Mutational analysis of a nanobody designed against a peptidoglycan binding-like domain

The target is a peptidoglycan binding-like domain-containing protein from Amycolatopsis.

Target sequence: MRRILVTAAVLTAGFGLAPATASADVSAAAATCNSVKKISLGNNYIRQPVNTNGAGRNCQLSYGDSGSAVTALQQALKLCNYKANIAADGDFGEQTLKALIYAQEKRGVDNDGIYGPITRGVLGWPAYNGNGFTGSCAKDV

Starting nanobody, numbered sequentially along the chain: QVQLQESGGGLVQAGGSLRLSCAASGNPVSSLTIGWYRQAPGKEREFVAAITSSGSLIYADSVKGRFTISRDNAKNTVYLQMNSLKPEDTAVYYCASLRGRYWGQGTQVTVSS

In silico complex, binder last:
Amino acid sequence: MRRILVTAAVLTAGFGLAPATASADVSAAAATCNSVKKISLGNNYIRQPVNTNGAGRNCQLSYGDSGSAVTALQQALKLCNYKANIAADGDFGEQTLKALIYAQEKRGVDNDGIYGPITRGVLGWPAYNGNGFTGSCAKDV
Amino acid sequence: QVQLQESGGGLVQAGGSLRLSCAASGNPVSSLTIGWYRQAPGKEREFVAAITSSGSLIYADSVKGRFTISRDNAKNTVYLQMNSLKPEDTAVYYCASLRGRYWGQGTQVTVSS
Repeated sequence: MRRILVTAAVLTAGFGLAPATASADVSAAAATCNSVKKISLGNNYIRQPVNTNGAGRNCQLSYGDSGSAVTALQQALKLCNYKANIAADGDFGEQTLKALIYAQEKRGVDNDGIYGPITRGVLGWPAYNGNGFTGSCAKDV
Repeated sequence: QVQLQESGGGLVQAGGSLRLSCAASGNPVSSLTIGWYRQAPGKEREFVAAITSSGSLIYADSVKGRFTISRDNAKNTVYLQMNSLKPEDTAVYYCASLRGRYWGQGTQVTVSS
């Protein structure tokens, strides 16, 4: 009969703002994905967001992030996750957020609009070779 | 309201095995994505493994091939079978749902060399 939530520290931002809160007892700063890794599938490869400072693929992207890791996520959403009508422009904006939430819902995971290891595991990923996108989508490895 | 309770931690020698349990109440585990996370002293909490409501299994690269996540819907429990344990697996292990909105208290795993 153990409580799962210790109320030692809760930050609340108030009414007019969505609070960015985490319990101090269980909070973790997830490393932001800041680059892209090619992962070999024999003659093909996929491109996935990574963090270059130790977290590897165990990293996050969310609204407001930018860069090549966001572009890789956008390409996956566009090509392999329900034909998302978004630009792969490297800016995690409202269109990318909506596309990610939709893919998360359809894949049966928490649809919070935050890319992380669980979402990586359920998305389809464009398979590339020397001629570019193969037209085929691979599962996470 | 979902409540999660970890158990099964302890002291084990390197190369040994432990099975952690995450017992849920308030919702069927079959309707949740449940993840395991761990935090070693002086380090950030990191993702270990997850099972989605649809049964997809996701592992961090550091544990692939050694850890297996599974679910028993009748017991409303998610398990983390940890084999070939290494000293670097020493941490407090947490199970969580909804990207950490519902967390357990944690269970200590200590791997001695």

Every structure and binding outcome described here is a computational prediction rather than a measurement.

(1) Judged against the starting nanobody, which is the initial working design, the S54D candidate has a looser predicted hold on the target. The binder's Ser54, in CDR2, only grazes the target's Arg107. A carboxylate might seem a natural partner for that arginine, but the aspartate variant yields no reliable pose. The contacts do not explain the loss, and Ser54 stays.

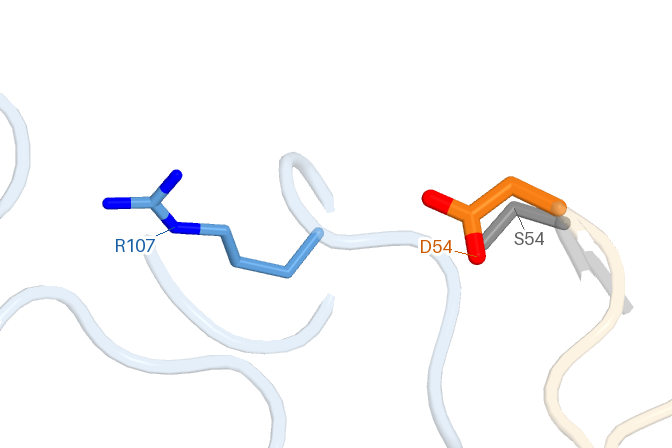
S54D beside the target's Arg107, with the old side chain in gray, the new one in orange and target residues in blue. Here and below, any dashes link polar atoms that lie close in one sampled model; only those that persist from model to model count as bonds in the text.

(2) With R99Q, predicted affinity is about maintained. The binder's Arg99, in CDR3, forms a backbone hydrogen bond to the target's Asp110, lies against Asp112 and Ile114, and makes a salt bridge with Asp112. Glutamine keeps the backbone bond and rests on Asp110, giving up the other contacts. The salt bridge therefore seems dispensable, perhaps because an exposed ion pair gains little over solvation by water. The working design is unchanged.

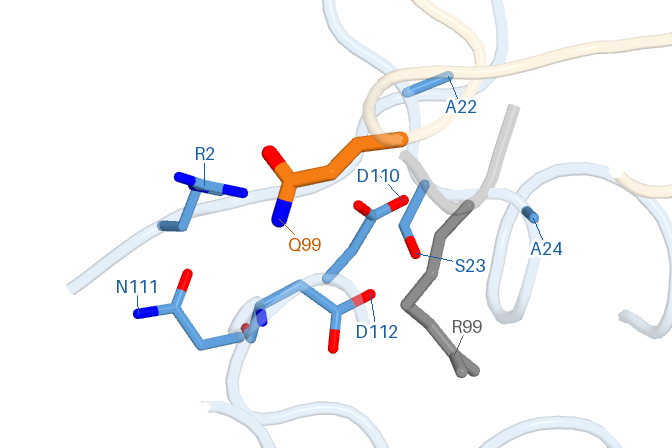
R99Q with nearby target residues, including Asp110, Asn111 and Asp112.

(3) The S54G candidate comes out at predicted parity with the working design. Glycine loses the faint contact between the binder's Ser54 and the target's Arg107, and the pose shifts. Since the side chain can be removed at no evident cost, the earlier loss with aspartate probably reflects something that residue introduces. Glycine is not adopted.

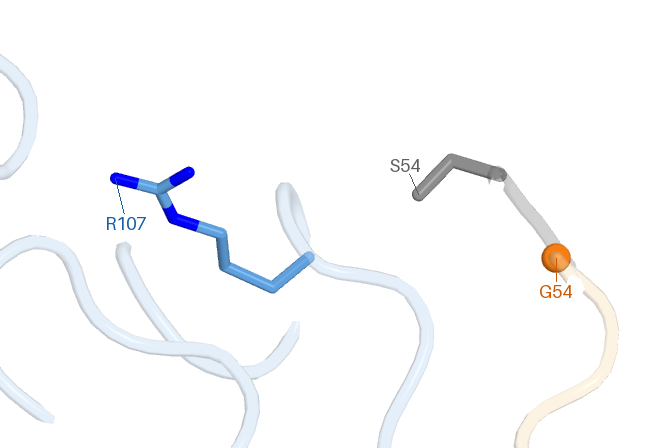
S54G shown with the target's Arg107.

(4) For I58M, the predicted verdict is a large loss. The binder's Ile58, in CDR2, packs against Ile118 and Gly121 in a target helix, whereas the methionine variant cannot be placed with confidence. A glycine leaves a shallow hollow on a helix surface, which a compact, branched side chain can cover. Methionine is also hydrophobic but is longer and more flexible, so shape appears to matter here. Ile58 is retained.

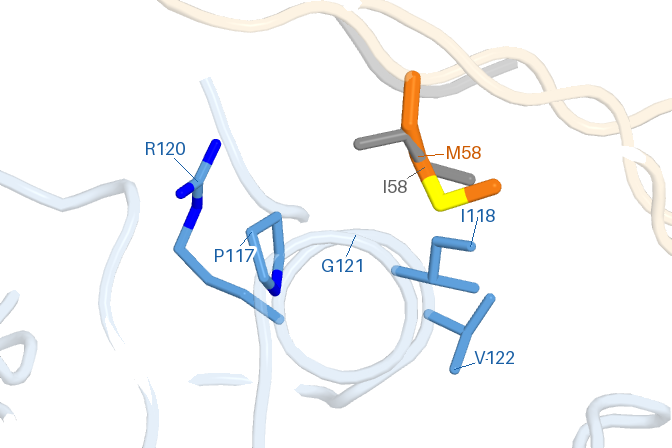
I58M beside the target's Pro117, Ile118, Arg120, Gly121 and Val122.

(5) I58H is a probable impairment of binding, and a severe one. The binder's nonpolar contact with the target's Ile118 and Gly121 gives way to a complex with no dependable pose. A flat, polar imidazole is plausibly a poor match for this surface in both shape and chemistry. The working design keeps its isoleucine.

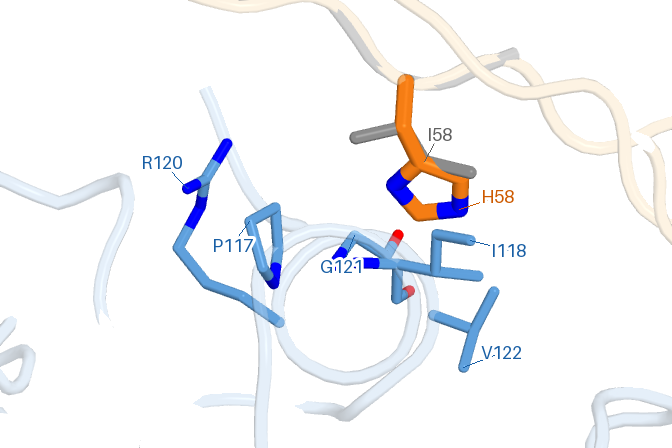
I58H laid onto the earlier design's pose, near the target's Pro117, Ile118, Arg120, Gly121 and Val122.

(6) Compared with the working design, the T33W candidate is predicted to hold the target far more loosely. The binder's Thr33, in CDR1, packs on the target's Ile118, as do its Phe47, Ala50 and Ile58. With tryptophan, no credible binding arrangement emerges. The likely reading is that this shared site has no room for an indole ring, and the mutation is discarded.

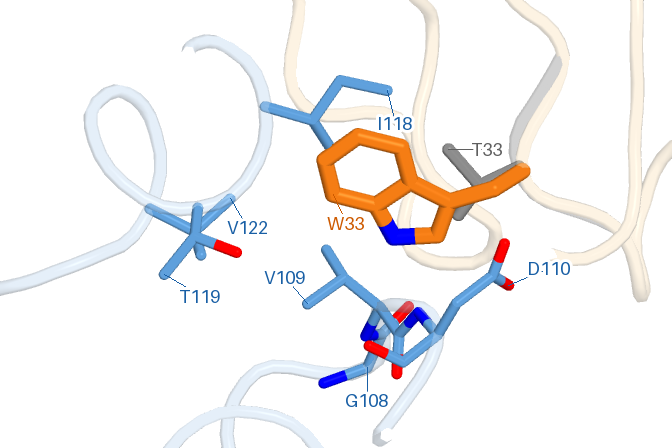
T33W laid onto the earlier design's pose, with target residues including Val109, Asp110, Ile118 and Val122.

(7) Predicted affinity increases with Y59F. Position 59 lies in the binder's CDR2 and only brushes the target's Arg120, whether it holds tyrosine or phenylalanine. On removal of the hydroxyl the pose shifts, and the binder's Ser53 loses its hydrogen bond to the backbone of the target's Gly108. These contacts do not account for the gain, which may arise indirectly from how the nanobody sits. The Y59F candidate becomes the working design.

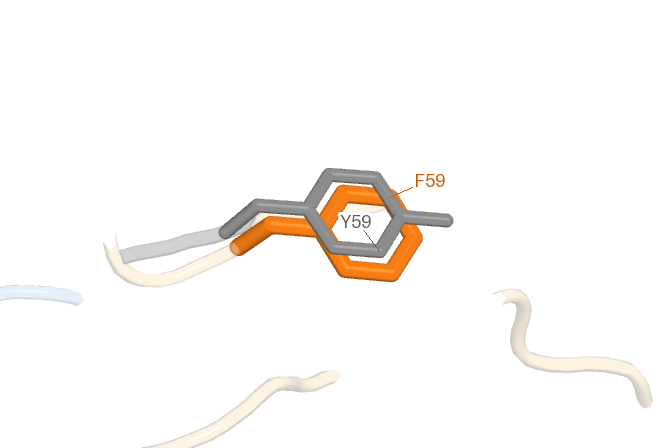
Close-up of Y59F, with no target residue near enough to be drawn.

(8) The T33L candidate shows a large predicted loss of affinity. Where the binder's threonine rests on the target's Ile118, leucine leaves the complex without a trustworthy pose. Added hydrophobicity might be expected to suit an isoleucine partner, but leucine reaches farther and branches one carbon later than threonine. Together with the tryptophan result, this suggests a closely fitted space, and Thr33 remains.

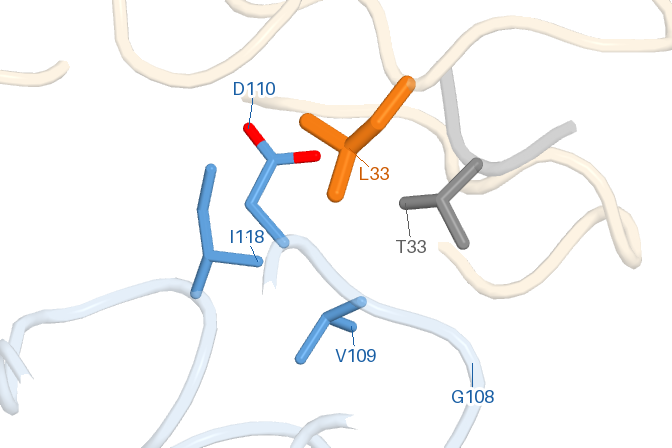
T33L beside the target's Gly108, Val109, Asp110 and Ile118.

(9) The computed verdict on G100N is a heavy loss. The binder's Gly100, in CDR3, has no persistent contact with the target, yet the asparagine variant cannot be positioned reliably, so the contacts offer no explanation. Glycine permits backbone angles that most residues disfavor, and it may let the loop present the neighboring residues 98 and 99 to the target's Asp110. It is kept.

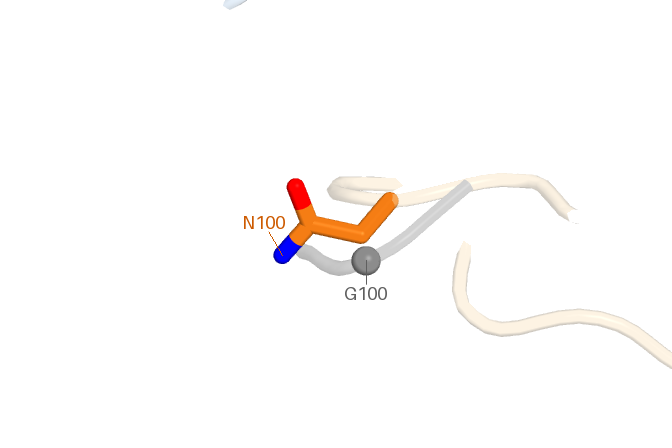
G100N laid onto the earlier design's pose, with no target residue close enough to appear.

(10) S56V is a probable improvement in modelled binding. The binder's Ser56, in CDR2, makes no lasting contact, whereas valine, in a shifted pose, packs against the target's Val122. That residue continues the nonpolar helical surface of Ile118 and Gly121, so the gain plausibly comes from covering more of it with a small hydrophobic side chain. The working design now carries Y59F+S56V.

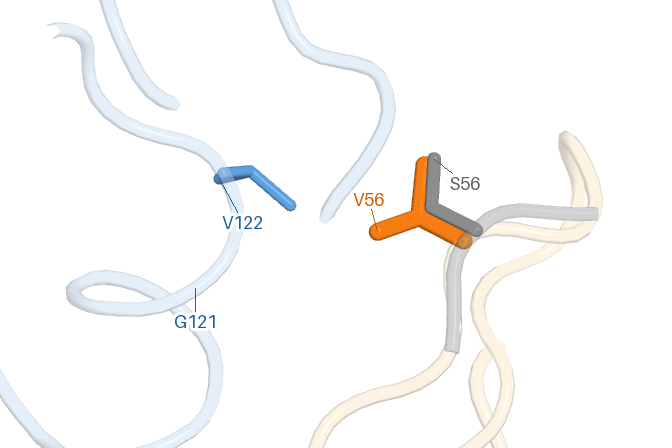
S56V shown with the target's Gly121 and Val122.

(11) Set against this working design, the S53R candidate has a predicted hold that is neither firmer nor looser. The binder's Ser53, in CDR2, has by now regained its hydrogen bond to the backbone of the target's Gly108, and arginine replaces that bond with packing on the same residue. The pose shifts, and the binder's Arg99 gains a hydrogen bond to the target's Asn111 while losing its Asp112 salt bridge and its packing on Asp112 and Ile114. These exchanges appear to balance, and the mutation is not carried forward.

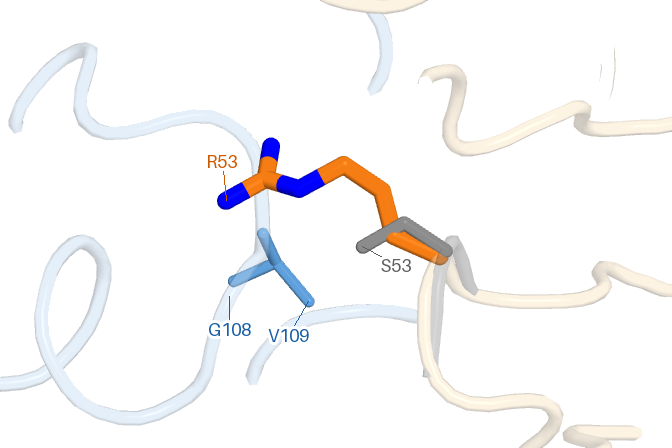
S53R near the target's Gly108 and Val109, with the old binder laid onto the new pose.

(12) With L98D+R99S, both in CDR3, predicted affinity rises. The pose shifts, but both binder positions keep their backbone hydrogen bonds to the target's Asp110. Ser99 gives up arginine's salt bridge and Ile114 contact, and instead hydrogen-bonds to Asp110 and Asp112 while still packing on both. A short hydroxyl side chain suits such closely spaced carboxylates. Asp98, however, brings a negative charge near Asp110, which would ordinarily be unfavorable. Neither mutation is tested alone, so the gain belongs to the pair, and both enter the working design.

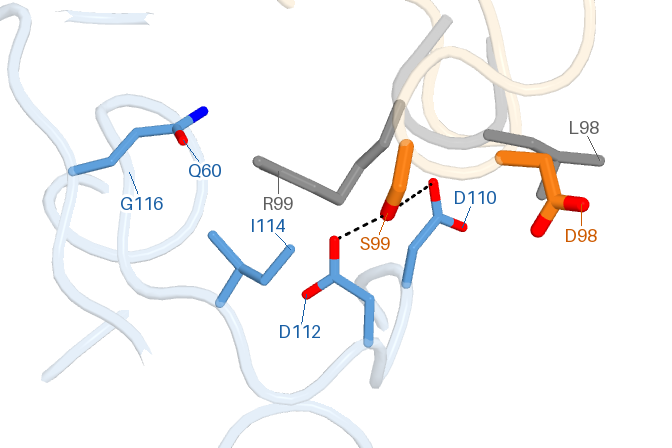
L98D+R99S with target residues including Asp110, Asp112 and Ile114.

(13) The D98P candidate gives a predicted loss of affinity. Proline removes the like-charge pairing and packs on the target's Asp110, but the backbone hydrogen bond made by both leucine and aspartate disappears. As the pose shifts, the binder's Ser99 also loses its additional hydrogen bonds to Asp110 and Asp112 and its packing on Asp112. Proline lacks an amide hydrogen and constrains the backbone, so this network probably matters more than relief of the repulsion. Asp98 stays.

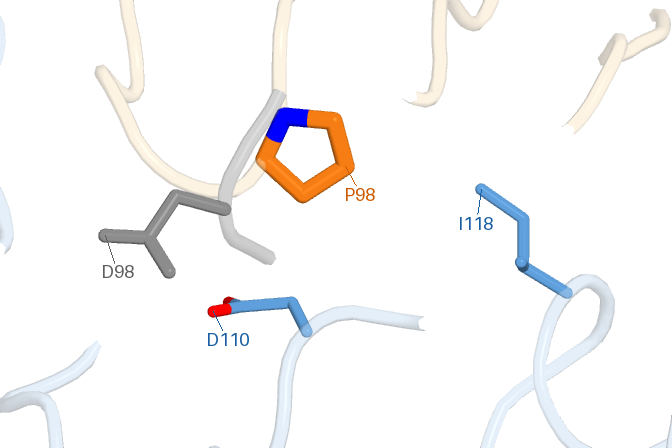
D98P shown with the target's Asp110 and Ile118.

(14) For S53D, the modelled verdict is a large loss. The binder's serine hydrogen-bonds to the backbone of the target's Gly108, whereas aspartate, in an altered pose, scarcely reaches that residue. Losing the bond is unlikely to be the whole cause, since S53R and Y59F lose it without penalty. More plausibly, a carboxylate is unwelcome beside backbone carbonyls in a loop that also bears Asp110 and Asp112. Ser53 is retained.

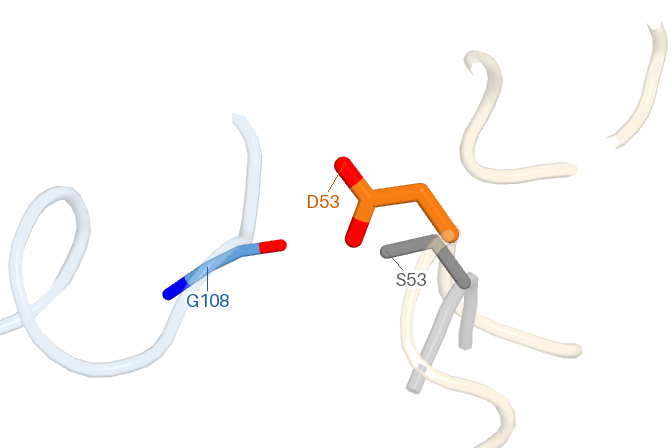
S53D beside the target's Gly108.

(15) I58F is a probable and substantial impairment of binding. In the current working design the binder's Ile58 packs on the target's Gly121, and with phenylalanine no convincing pose is found. The ring is nonpolar but broad and rigid. Taken with methionine and histidine, this suggests that the site depends on the compact, β-branched shape of isoleucine, which is kept.

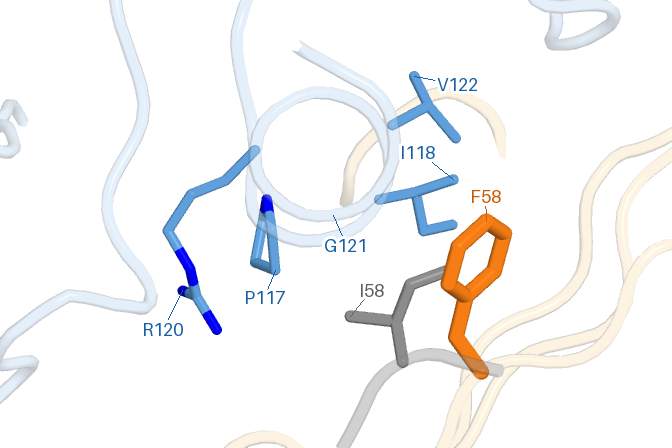
I58F beside the target's Pro117, Ile118, Arg120, Gly121 and Val122.

(16) Relative to the working design, the T33S candidate has a much looser predicted hold. Serine retains the hydroxyl of the binder's Thr33 but lacks its methyl group. It no longer packs on the target's Ile118 and only skims Gly108 and Val109. The methyl thus seems to supply an important contact, in a space that serine underfills and that leucine and tryptophan probably overfill. Thr33 stays.

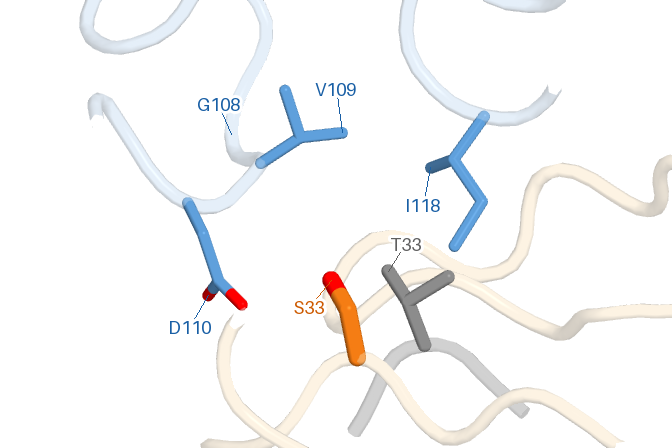
T33S with the target's Gly108, Val109, Asp110 and Ile118.

The best design overall is the candidate from paragraph 12, carrying S56V+Y59F+L98D+R99S. It is predicted to bind far better than the starting nanobody, and its interface is modelled with confidence.

Final sequence: QVQLQESGGGLVQAGGSLRLSCAASGNPVSSLTIGWYRQAPGKEREFVAAITSSGVLIFADSVKGRFTISRDNAKNTVYLQMNSLKPEDTAVYYCASDSGRYWGQGTQVTVSS

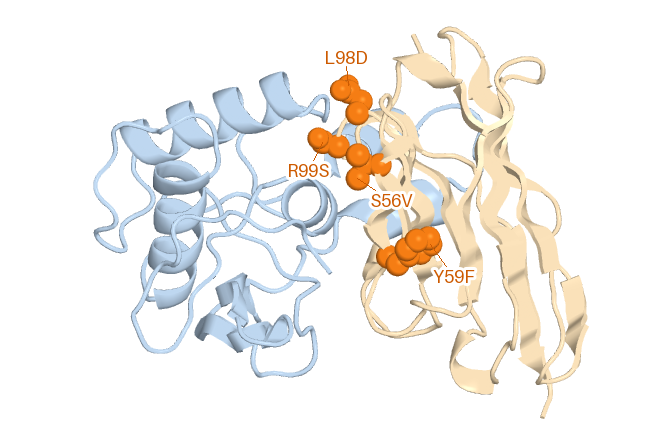
The whole final complex, with the target in pale blue, the binder in pale orange and the side chains that differ from the start as orange spheres.

The predictions favor a binder that covers the target's helical surface from Pro117 to Val122 with closely fitting side chains. The binder's Thr33, Phe47 and Ala50 meet Ile118, its Ile58 lies on Gly121, and its Val56 reaches Val122. Small, β-branched residues are preferred at positions 33, 56 and 58, and phenylalanine is favored over tyrosine at 59 for reasons the contacts leave open.

Along the target's loop from Gly108 to Asp112, the predictions mainly favor hydrogen bonding. The binder's Ser53 bonds to Gly108, although arginine is tolerated, and its Thr52 packs on Val109. The Asp98 and Ser99 pair engages Asp110 and Asp112 without needing a salt bridge. The framework supplies further contacts, untested by mutation: Phe47 with the target's Asn58, Asp61 in a salt bridge with Arg57, Lys64 with the backbone of Val141 despite a like charge from nearby Arg57, and Arg45 and Trp103 with Val26.

The changes predicted to weaken binding, and so best avoided, are larger or smaller residues at binder position 33, long or ring-bearing side chains at 58, aspartate at 53 or 54, proline at 98, and asparagine in place of Gly100.